# A minibinder against a MarR-type helix-turn-helix protein

We begin with a helical minibinder of 67 residues: SLDQEAFDRAKAWLQEQRAAGDPSSEGVLRLRMTEIIYAIFAEAGVPEREWPARAFSIVKRVVKELS

It sits on an HTH marR-type domain-containing protein from unclassified Lachnospiraceae: MTPYLSQKQNQLNRLNKALSEFYHDICVQIGSSDSVFDIFYAIIALGDGCCQKDICDYAFTSKQTIHSAIHRLEKEGFLYLKSAKGREMQIFLTPKGISFSEEKIVPVIDMENQVCSGMNANELDTLLLLTEQYLCQLRAQAANLPFYIQDEKKT

Predicted structure:
């Protein structure tokens, strides 16, 4: 069978899938859903007091899934939600949320830091640059699609 | 005051981690300072509904002062 997909694009697709599966496997072993993992990771990265919009902008999971998961986590005692005058709900970790983060999330962050520190810094910088360039090229070519609406919140 | 005690202890802890060369990310350091402050509030009997805003404010001040 002759593929209509370029070999390089197919390899990129397989790498993206493998990365997604890697983190999904971590979530399975933690005993957490992907969305719960993403929320805690985002809170640690962004800091306490972030709002749901900040988490949605950071995480890979849909806005609707994040909204329902945050309210479930509050109900289960992992999060405090506090409204500020004229602002969206701010999200804070409870002691239970901190304990979960220390046991399940922080070790993953530490692992990622070890990976980055163990790799050549110039090669990591190149990877970041080329990944950004690939995304920019996709966005540029997507403008030629008749159904595509440019993402207005990027840069 | 209690918040000043919490500030002083979180600040001392952060200074100690930096002197020891702790490689932890900023987010992990904030989480651990929050944990310290919550323990202080729990011991003092502060109602839990007050913890998040007060701890957030204290951590923010510690980070700013040591930046």
């Amino acid at each position: 069978m002759t593929p209509y997909l370029s070999q390089k694009q197919n390899q990129l697709n397989r790498l993206n899938k493998a990365l997604s599966e890697f983190y999904h496997d971590i979530c399975v072993q933690i005993g957490s859903s992907d969305s719960v993992f993403d929320i805690f990771y985002a809170i640690i990265a962004l800091g306490d007091g972030c709002c749901q919009k900040d988490i949605c902008d950071y995480a890979f999971t849909s806005k609707q899934t994040i909204h329902s998961a945050i309210h479930r986590l509050e109900k289960e005692g992992f999060l405090y939600l506090k409204s500020a005058k004229g602002r969206e709900m701010q999200i804070f970790l409870t002691p239970k949320g901190i304990s979960f983060s220390e046991e399940k999330i922080v070790p993953v962050i530490d692992m990622e830091n070890q990976v980055c520190s163990g790799m050549n810094a110039n090669e990591l910088d190149t990877l970041l640059l080329l990944t950004e360039q690939y995304l920019c090229q996709l966005r540029a070519q997507a403008a030629n699609l008749p159904f595509y609406i440019q993402d207005e919140k990027k840069t | 005051s209690l918040d000043q005690e919490a500030f002083d202890r979180a600040k001392a802890w952060l200074q100690e981690q930096r002197a020891a060369g702790d490689p932890s990310s900023e987010g992990v350091l904030r989480l651990r300072m929050t944990e310290i402050i919550y323990a202080i509030f729990a011991e003092a009997g502060v109602p839990e509904r007050e913890w998040p805003a007060r701890a957030f404010s204290i951590v923010k001040r510690v980070v700013k002062e040591l930046s």

The binder's second helix lies along the target's helices. V28 meets target V106, L31 nestles among I44, I98 and E102, and T34 and E35 rest on I98. Binder R32 forms a salt bridge with target E102, which is also close to the binder's acidic E35. Binder Y38 lies against target Y80, T94, P95 and I98 and hydrogen-bonds to the L93 backbone.

On the third helix, E48 hydrogen-bonds to target Y80, W51 covers P95, P52 meets Y80 and F92, and F56 touches D48, G49 and F92.

None of these binders has been made or tested; every structure and outcome is computed. Each variant adds an edit to the working design, the best so far, and is compared with it.

## The target's D48 loop and I98

We assess F56->N, and the binder is predicted to outperform the starting design. Asparagine keeps the contacts with target D48 and F92 and gives up G49. Elsewhere, binder R30 gains hydrogen bonds to the backbone of target I44 and A45. An amide may suit this acidic loop better than an aromatic ring does. N56 enters the working design.

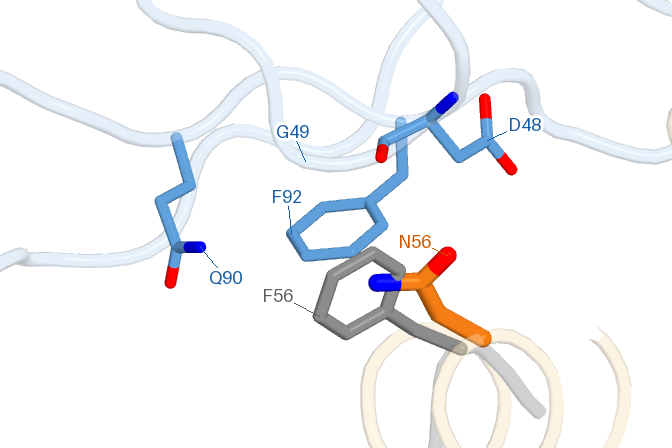
F56->N beside target D48, G49, Q90 and F92, with the old side chain gray, the new one orange and target residues blue. In every panel, a dashed line is a polar contact in that particular model; a bond that most other predictions lack is treated as absent in the text.

The T34->I variant shows greatly reduced predicted binding. Threonine rests against target I98, so a more hydrophobic residue might seem a natural partner. Yet the variant has no reliable docked position, leaving us no new contacts to interpret.

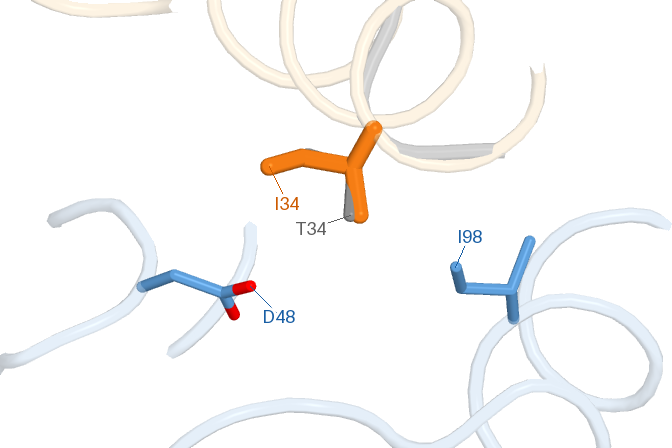
T34->I, laid onto the earlier design's pose, with target D48 and I98.

Next, T34->R makes the binder bind far worse in the model. Again the complex cannot be placed with confidence. Isoleucine and arginine differ in chemistry, but both are larger than threonine and lack its hydroxyl, so size or that group may matter beside target I98. We keep T34.

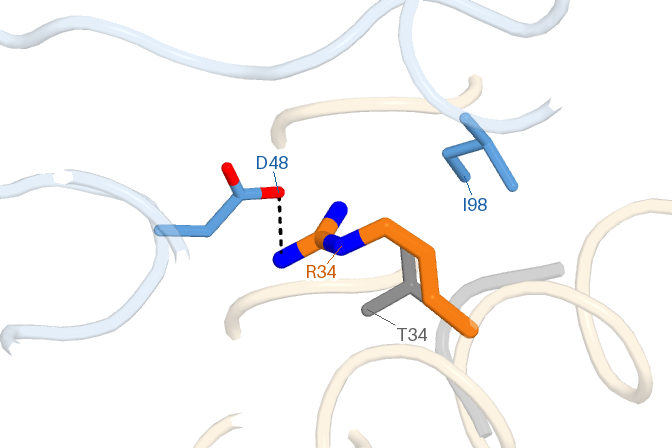
T34->R with target D48 and I98.

For N56->W, predicted affinity declines from the working design. Tryptophan keeps target D48 and F92, adds G49 and Q90, and hydrogen-bonds to the D48 backbone, while binder A53 settles against target K82. However, binder R30 loses its hydrogen bonds, as does the backbone of binder R49 with target K82. A large ring may fit locally at the expense of the binder's overall seating.

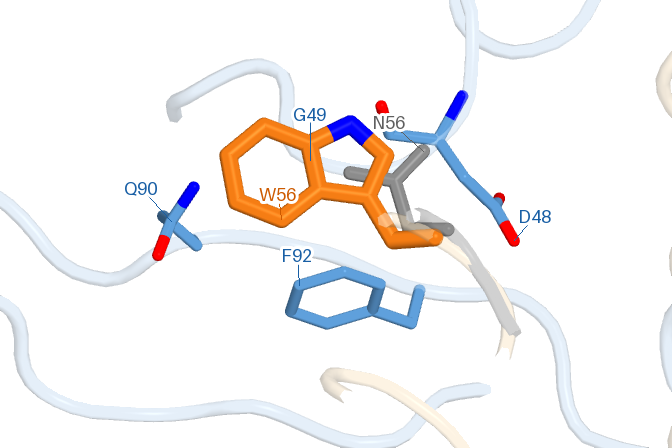
N56->W with target D48, G49, Q90 and F92.

## P95, the strands and the surface around I44

With W51->F, the binder is expected to underperform the working design by a wide margin. Tryptophan lies over target P95, a familiar pairing of an aromatic ring with proline. Phenylalanine could in principle do the same, but the variant yields no trustworthy pose, and the contacts cannot tell us why.

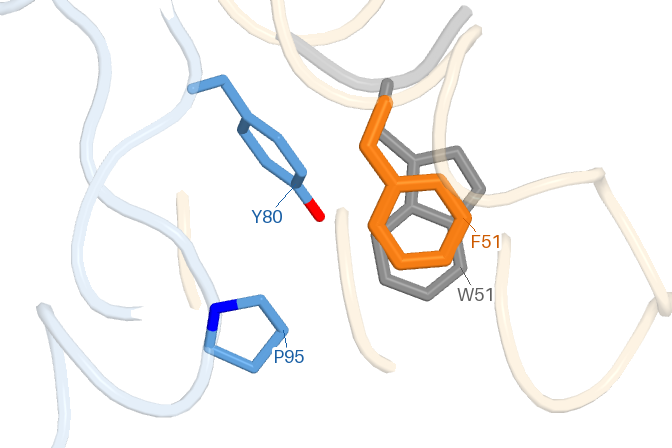
W51->F with target Y80 and P95.

The A53->E variant shows greatly improved predicted binding. Alanine only grazes target F92, whereas glutamate lies against both F92 and K82. Binder N56 also gains a hydrogen bond to the target's D48 backbone. Plausibly, the longer side chain covers the strand surface while its polar tip stays in water. We carry E53 forward alongside N56.

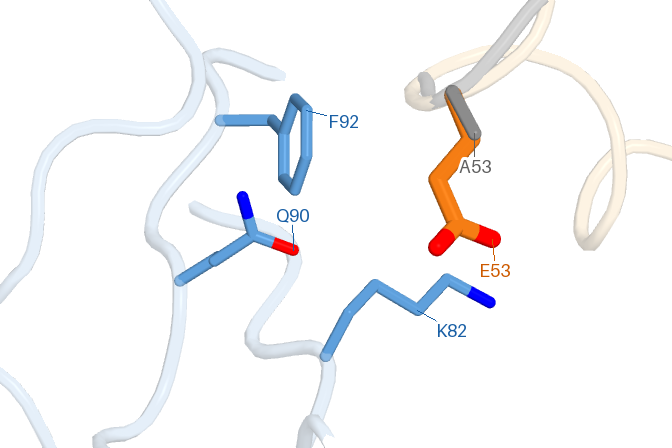
A53->E with target K82, Q90 and F92.

In the model, L31->F makes the binder bind far worse. The ring keeps leucine's partners, target I44, I98 and E102, and adds L93, S101 and V106. Binder R32 gains a salt bridge to target D110, and binder E53 gains one to K82 and reaches Y80. But binder V28 leaves target V106, and R30 loses its hydrogen bonds. The ring probably shifts the helix, so extra contacts need not mean a better fit.

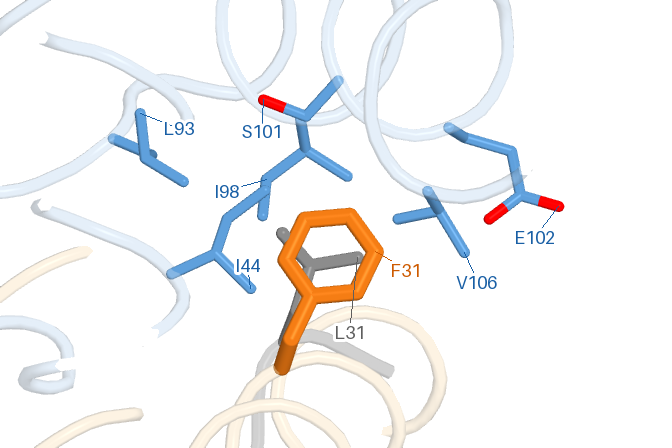
L31->F with target I44, L93, I98, S101, E102 and V106.

For R30->W, computed affinity falls steeply. Arginine donates hydrogen bonds to the backbone of target I44 and A45; tryptophan instead leans on G47 and D48, and binder N56 loses its bond to the D48 backbone. Carbonyls at the end of a helix suit a positive donor, and the bulky ring may also disturb the adjoining loop.

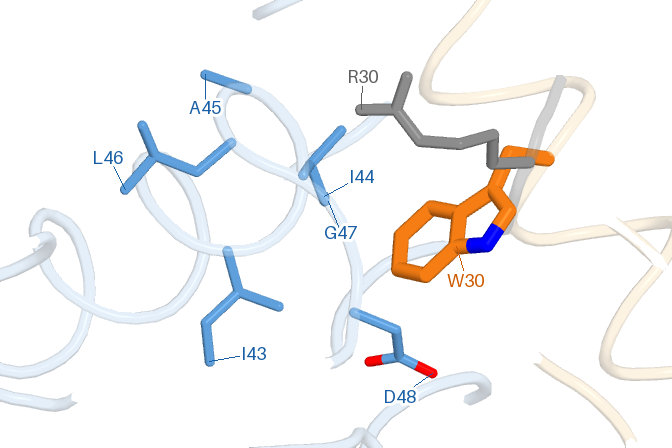
R30->W with target I43, I44, A45, L46, G47 and D48.

We assess E53->I, and the binder is predicted to fall far short of the working design. Isoleucine only brushes target K82 and F92, where glutamate makes full contact, and binder R30 loses its hydrogen bonds. A short, branched side chain seems unable to reach across these strands.

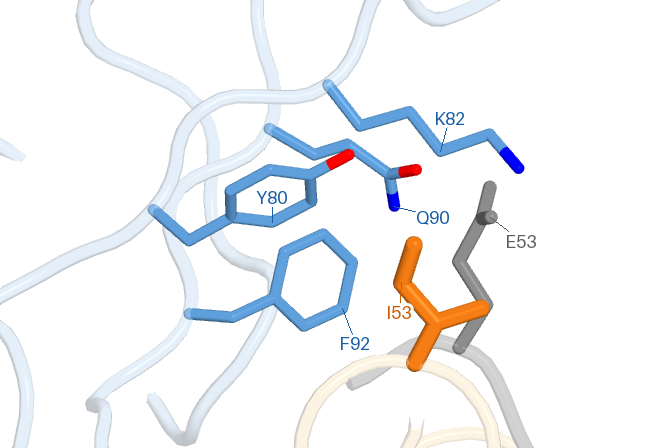
E53->I with target Y80, K82, Q90 and F92.

The W51->R variant shows essentially unchanged predicted binding. The contact with target P95 disappears, and arginine finds no lasting partner. Binder S25 gains a hydrogen bond to target N113 and binder L31 reaches L93, while R30's bonds are lost. Covering P95 thus appears dispensable, which leaves the phenylalanine result unexplained. W51 stays.

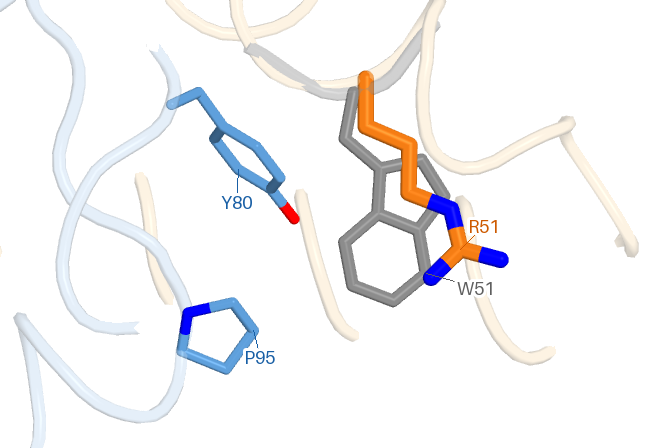
W51->R with target Y80 and P95.

## Around the target's E102 and K82

The edit R32->N makes the binder bind much worse, by prediction. Arginine lies against target E102 and forms a salt bridge with it; the shorter, neutral asparagine hardly reaches it. Binder E53 also slips off target K82. The likely cost is that E102 loses its positive partner while the binder's acidic E35 is still nearby.

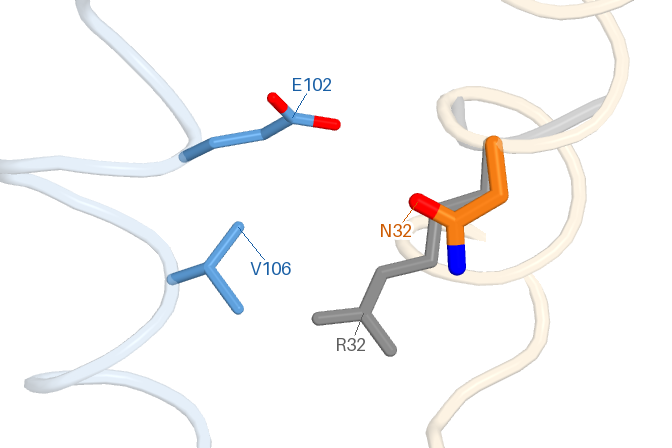
R32->N with target E102 and V106.

For E53->M, predicted affinity declines. Methionine holds on to target F92 but loses K82, and binder N56 loses its hydrogen bond to the D48 backbone. The drop is milder than with isoleucine, suggesting that length helps but a nonpolar tip is a poor match here.

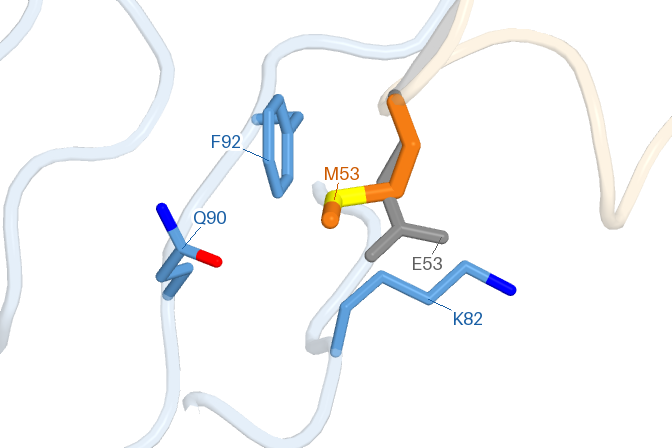
E53->M with target K82, Q90 and F92.

With E35->K, the binder is expected to outperform the working design. Lysine keeps the contact with target I98, lies along E102 and forms a salt bridge with it, so a likely repulsion becomes an attraction. Binder R32 sits less closely against E102 but keeps its own salt bridge, and binder L31 now reaches target L93. K35 joins N56 and E53 in the working design.

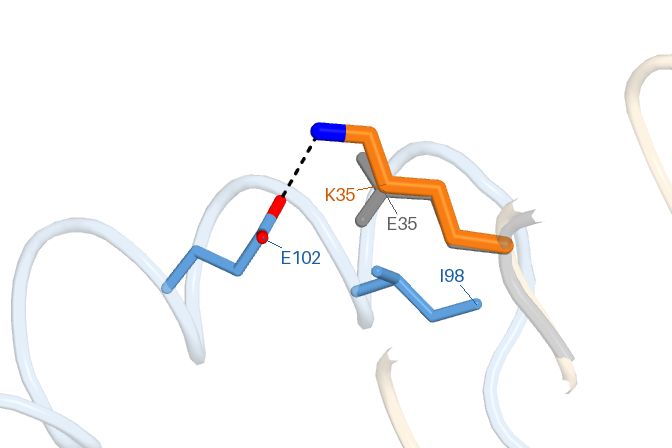
E35->K with target I98 and E102.

## The rim of the interface

The V28->A variant shows reduced predicted binding. Valine touches target V106 and I109, but alanine reaches only V106. Binder L31 also loses target L93, and R30 loses its hydrogen bonds. Valine's hydrophobic bulk probably helps seat this end of the helix.

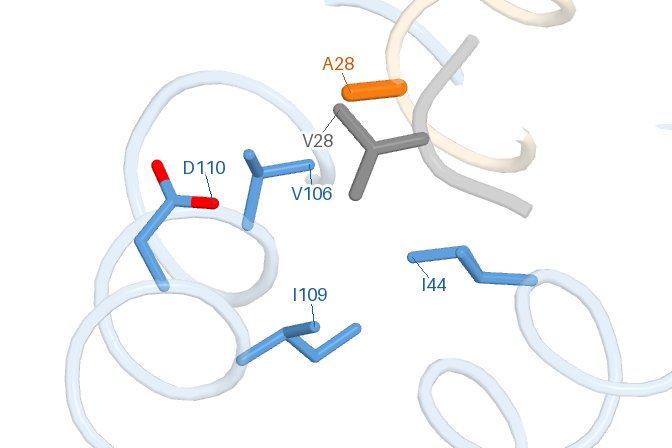
V28->A with target I44, V106, I109 and D110.

In the model, P23->L makes the binder bind about the same. This position is in a binder loop, and proline and leucine alike only skim target N113. With so little contact either way, there seems little to gain, and we keep P23.

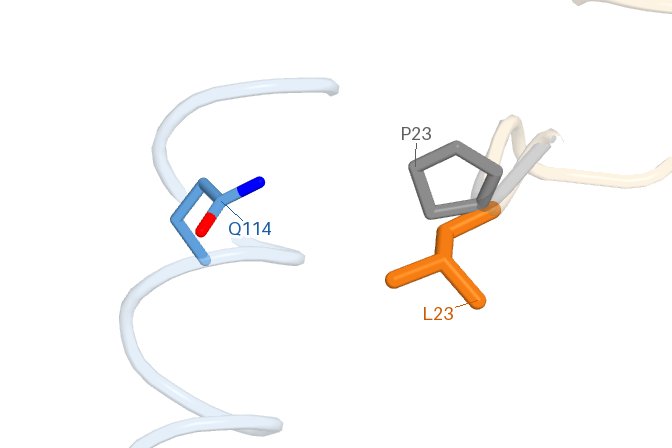
P23->L with target Q114.

For E48->F, computed affinity drops below the working design's. Glutamate rests against target Y80 and hydrogen-bonds to it; phenylalanine cannot make that bond and meets P95 instead. Binder Y38 also loses Y80 and R30 loses its bonds, although binder S25 gains one to target N113. The tyrosine's hydroxyl appears to favor a polar partner.

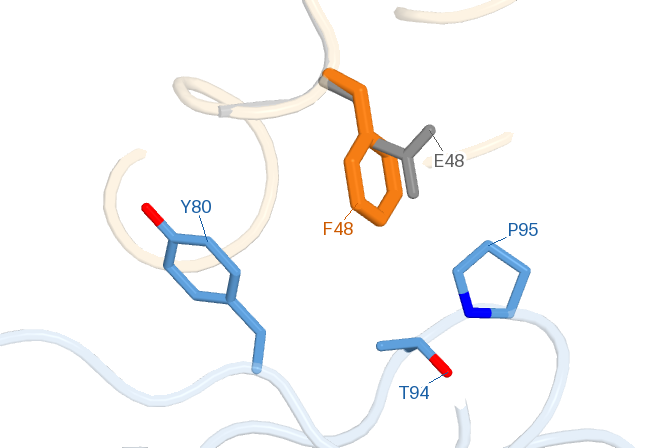
E48->F with target Y80, T94 and P95.

We assess E53->R, and the binder is predicted to perform like the working design. Arginine keeps target K82 and F92 and adds hydrogen bonds to Q90 and the S83 backbone. Binder S25 bonds to target N113, while R30's bonds are lost. Since reversing the charge is tolerated, length and a polar tip probably matter more here than attraction to K82. E53 stays.

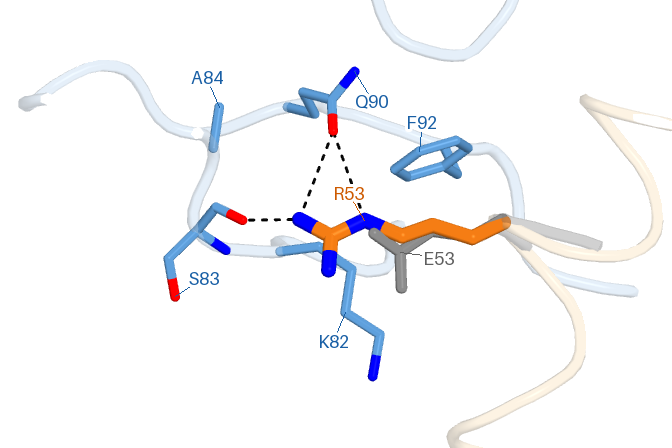
E53->R with target K82, S83, A84, Q90 and F92.

The N56->Q variant shows about the same predicted binding. Glutamine reproduces asparagine's contacts with target D48 and F92, including the hydrogen bond to the D48 backbone, though binder L31 loses target L93 and binder E53 loses K82. Either amide seems to suit the loop, and we keep N56.

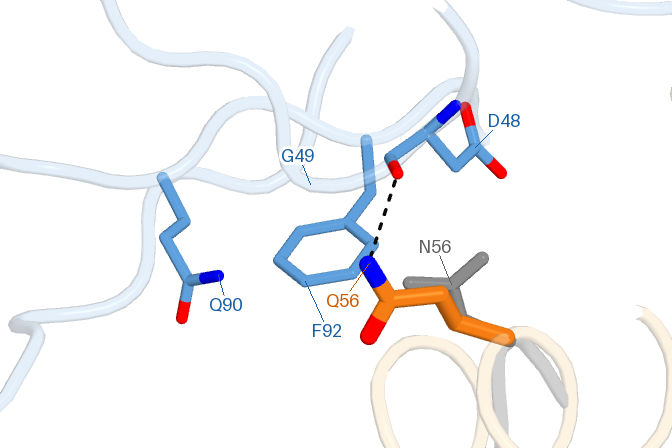
N56->Q with target D48, G49, Q90 and F92.

## What this target wants from a binder

The best design overall carries E35->K/A53->E/F56->N. Its interface is modelled with confidence, and it is predicted to bind far better than the starting design.

Its sequence is: SLDQEAFDRAKAWLQEQRAAGDPSSEGVLRLRMTKIIYAIFAEAGVPEREWPERANSIVKRVVKELS

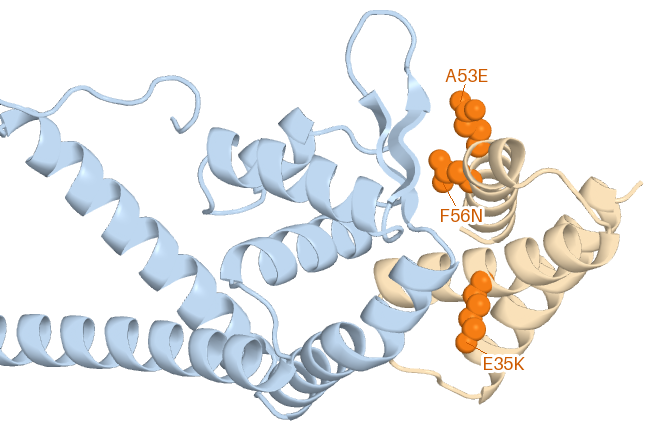
The whole final complex, with the target pale blue, the binder pale orange and the side chains that differ from the start as orange spheres.

On the binder's second helix, the predictions favor moderately sized aliphatic side chains, V28 and L31, against the target's I44, L93, I98, V106 and I109, with a small threonine at 34. They favor long, positive side chains at 32 and 35 for target E102, and arginine at 30 toward the backbone of I44 and A45, although some variants lose those bonds at no net predicted cost. Binder Y38 and P52 also sit in the interface, around target Y80, but are never varied.

On the third helix, they favor polar side chains: glutamate at 48 for target Y80, a long residue of either charge at 53 across K82 and F92, and an amide at 56 beside D48. Position 51 accepts tryptophan or arginine, and loop position 23 accepts proline or leucine.

The predictions argue against aromatic rings at binder positions 30, 31, 48 and 56, phenylalanine at 51, larger residues at 34 and nonpolar ones at 53. They also disfavor shrinking V28, removing the long, charged R32 or placing an acid at 35. Across this surface, matching each side chain's size and polarity to its site appears to matter more than adding contacts.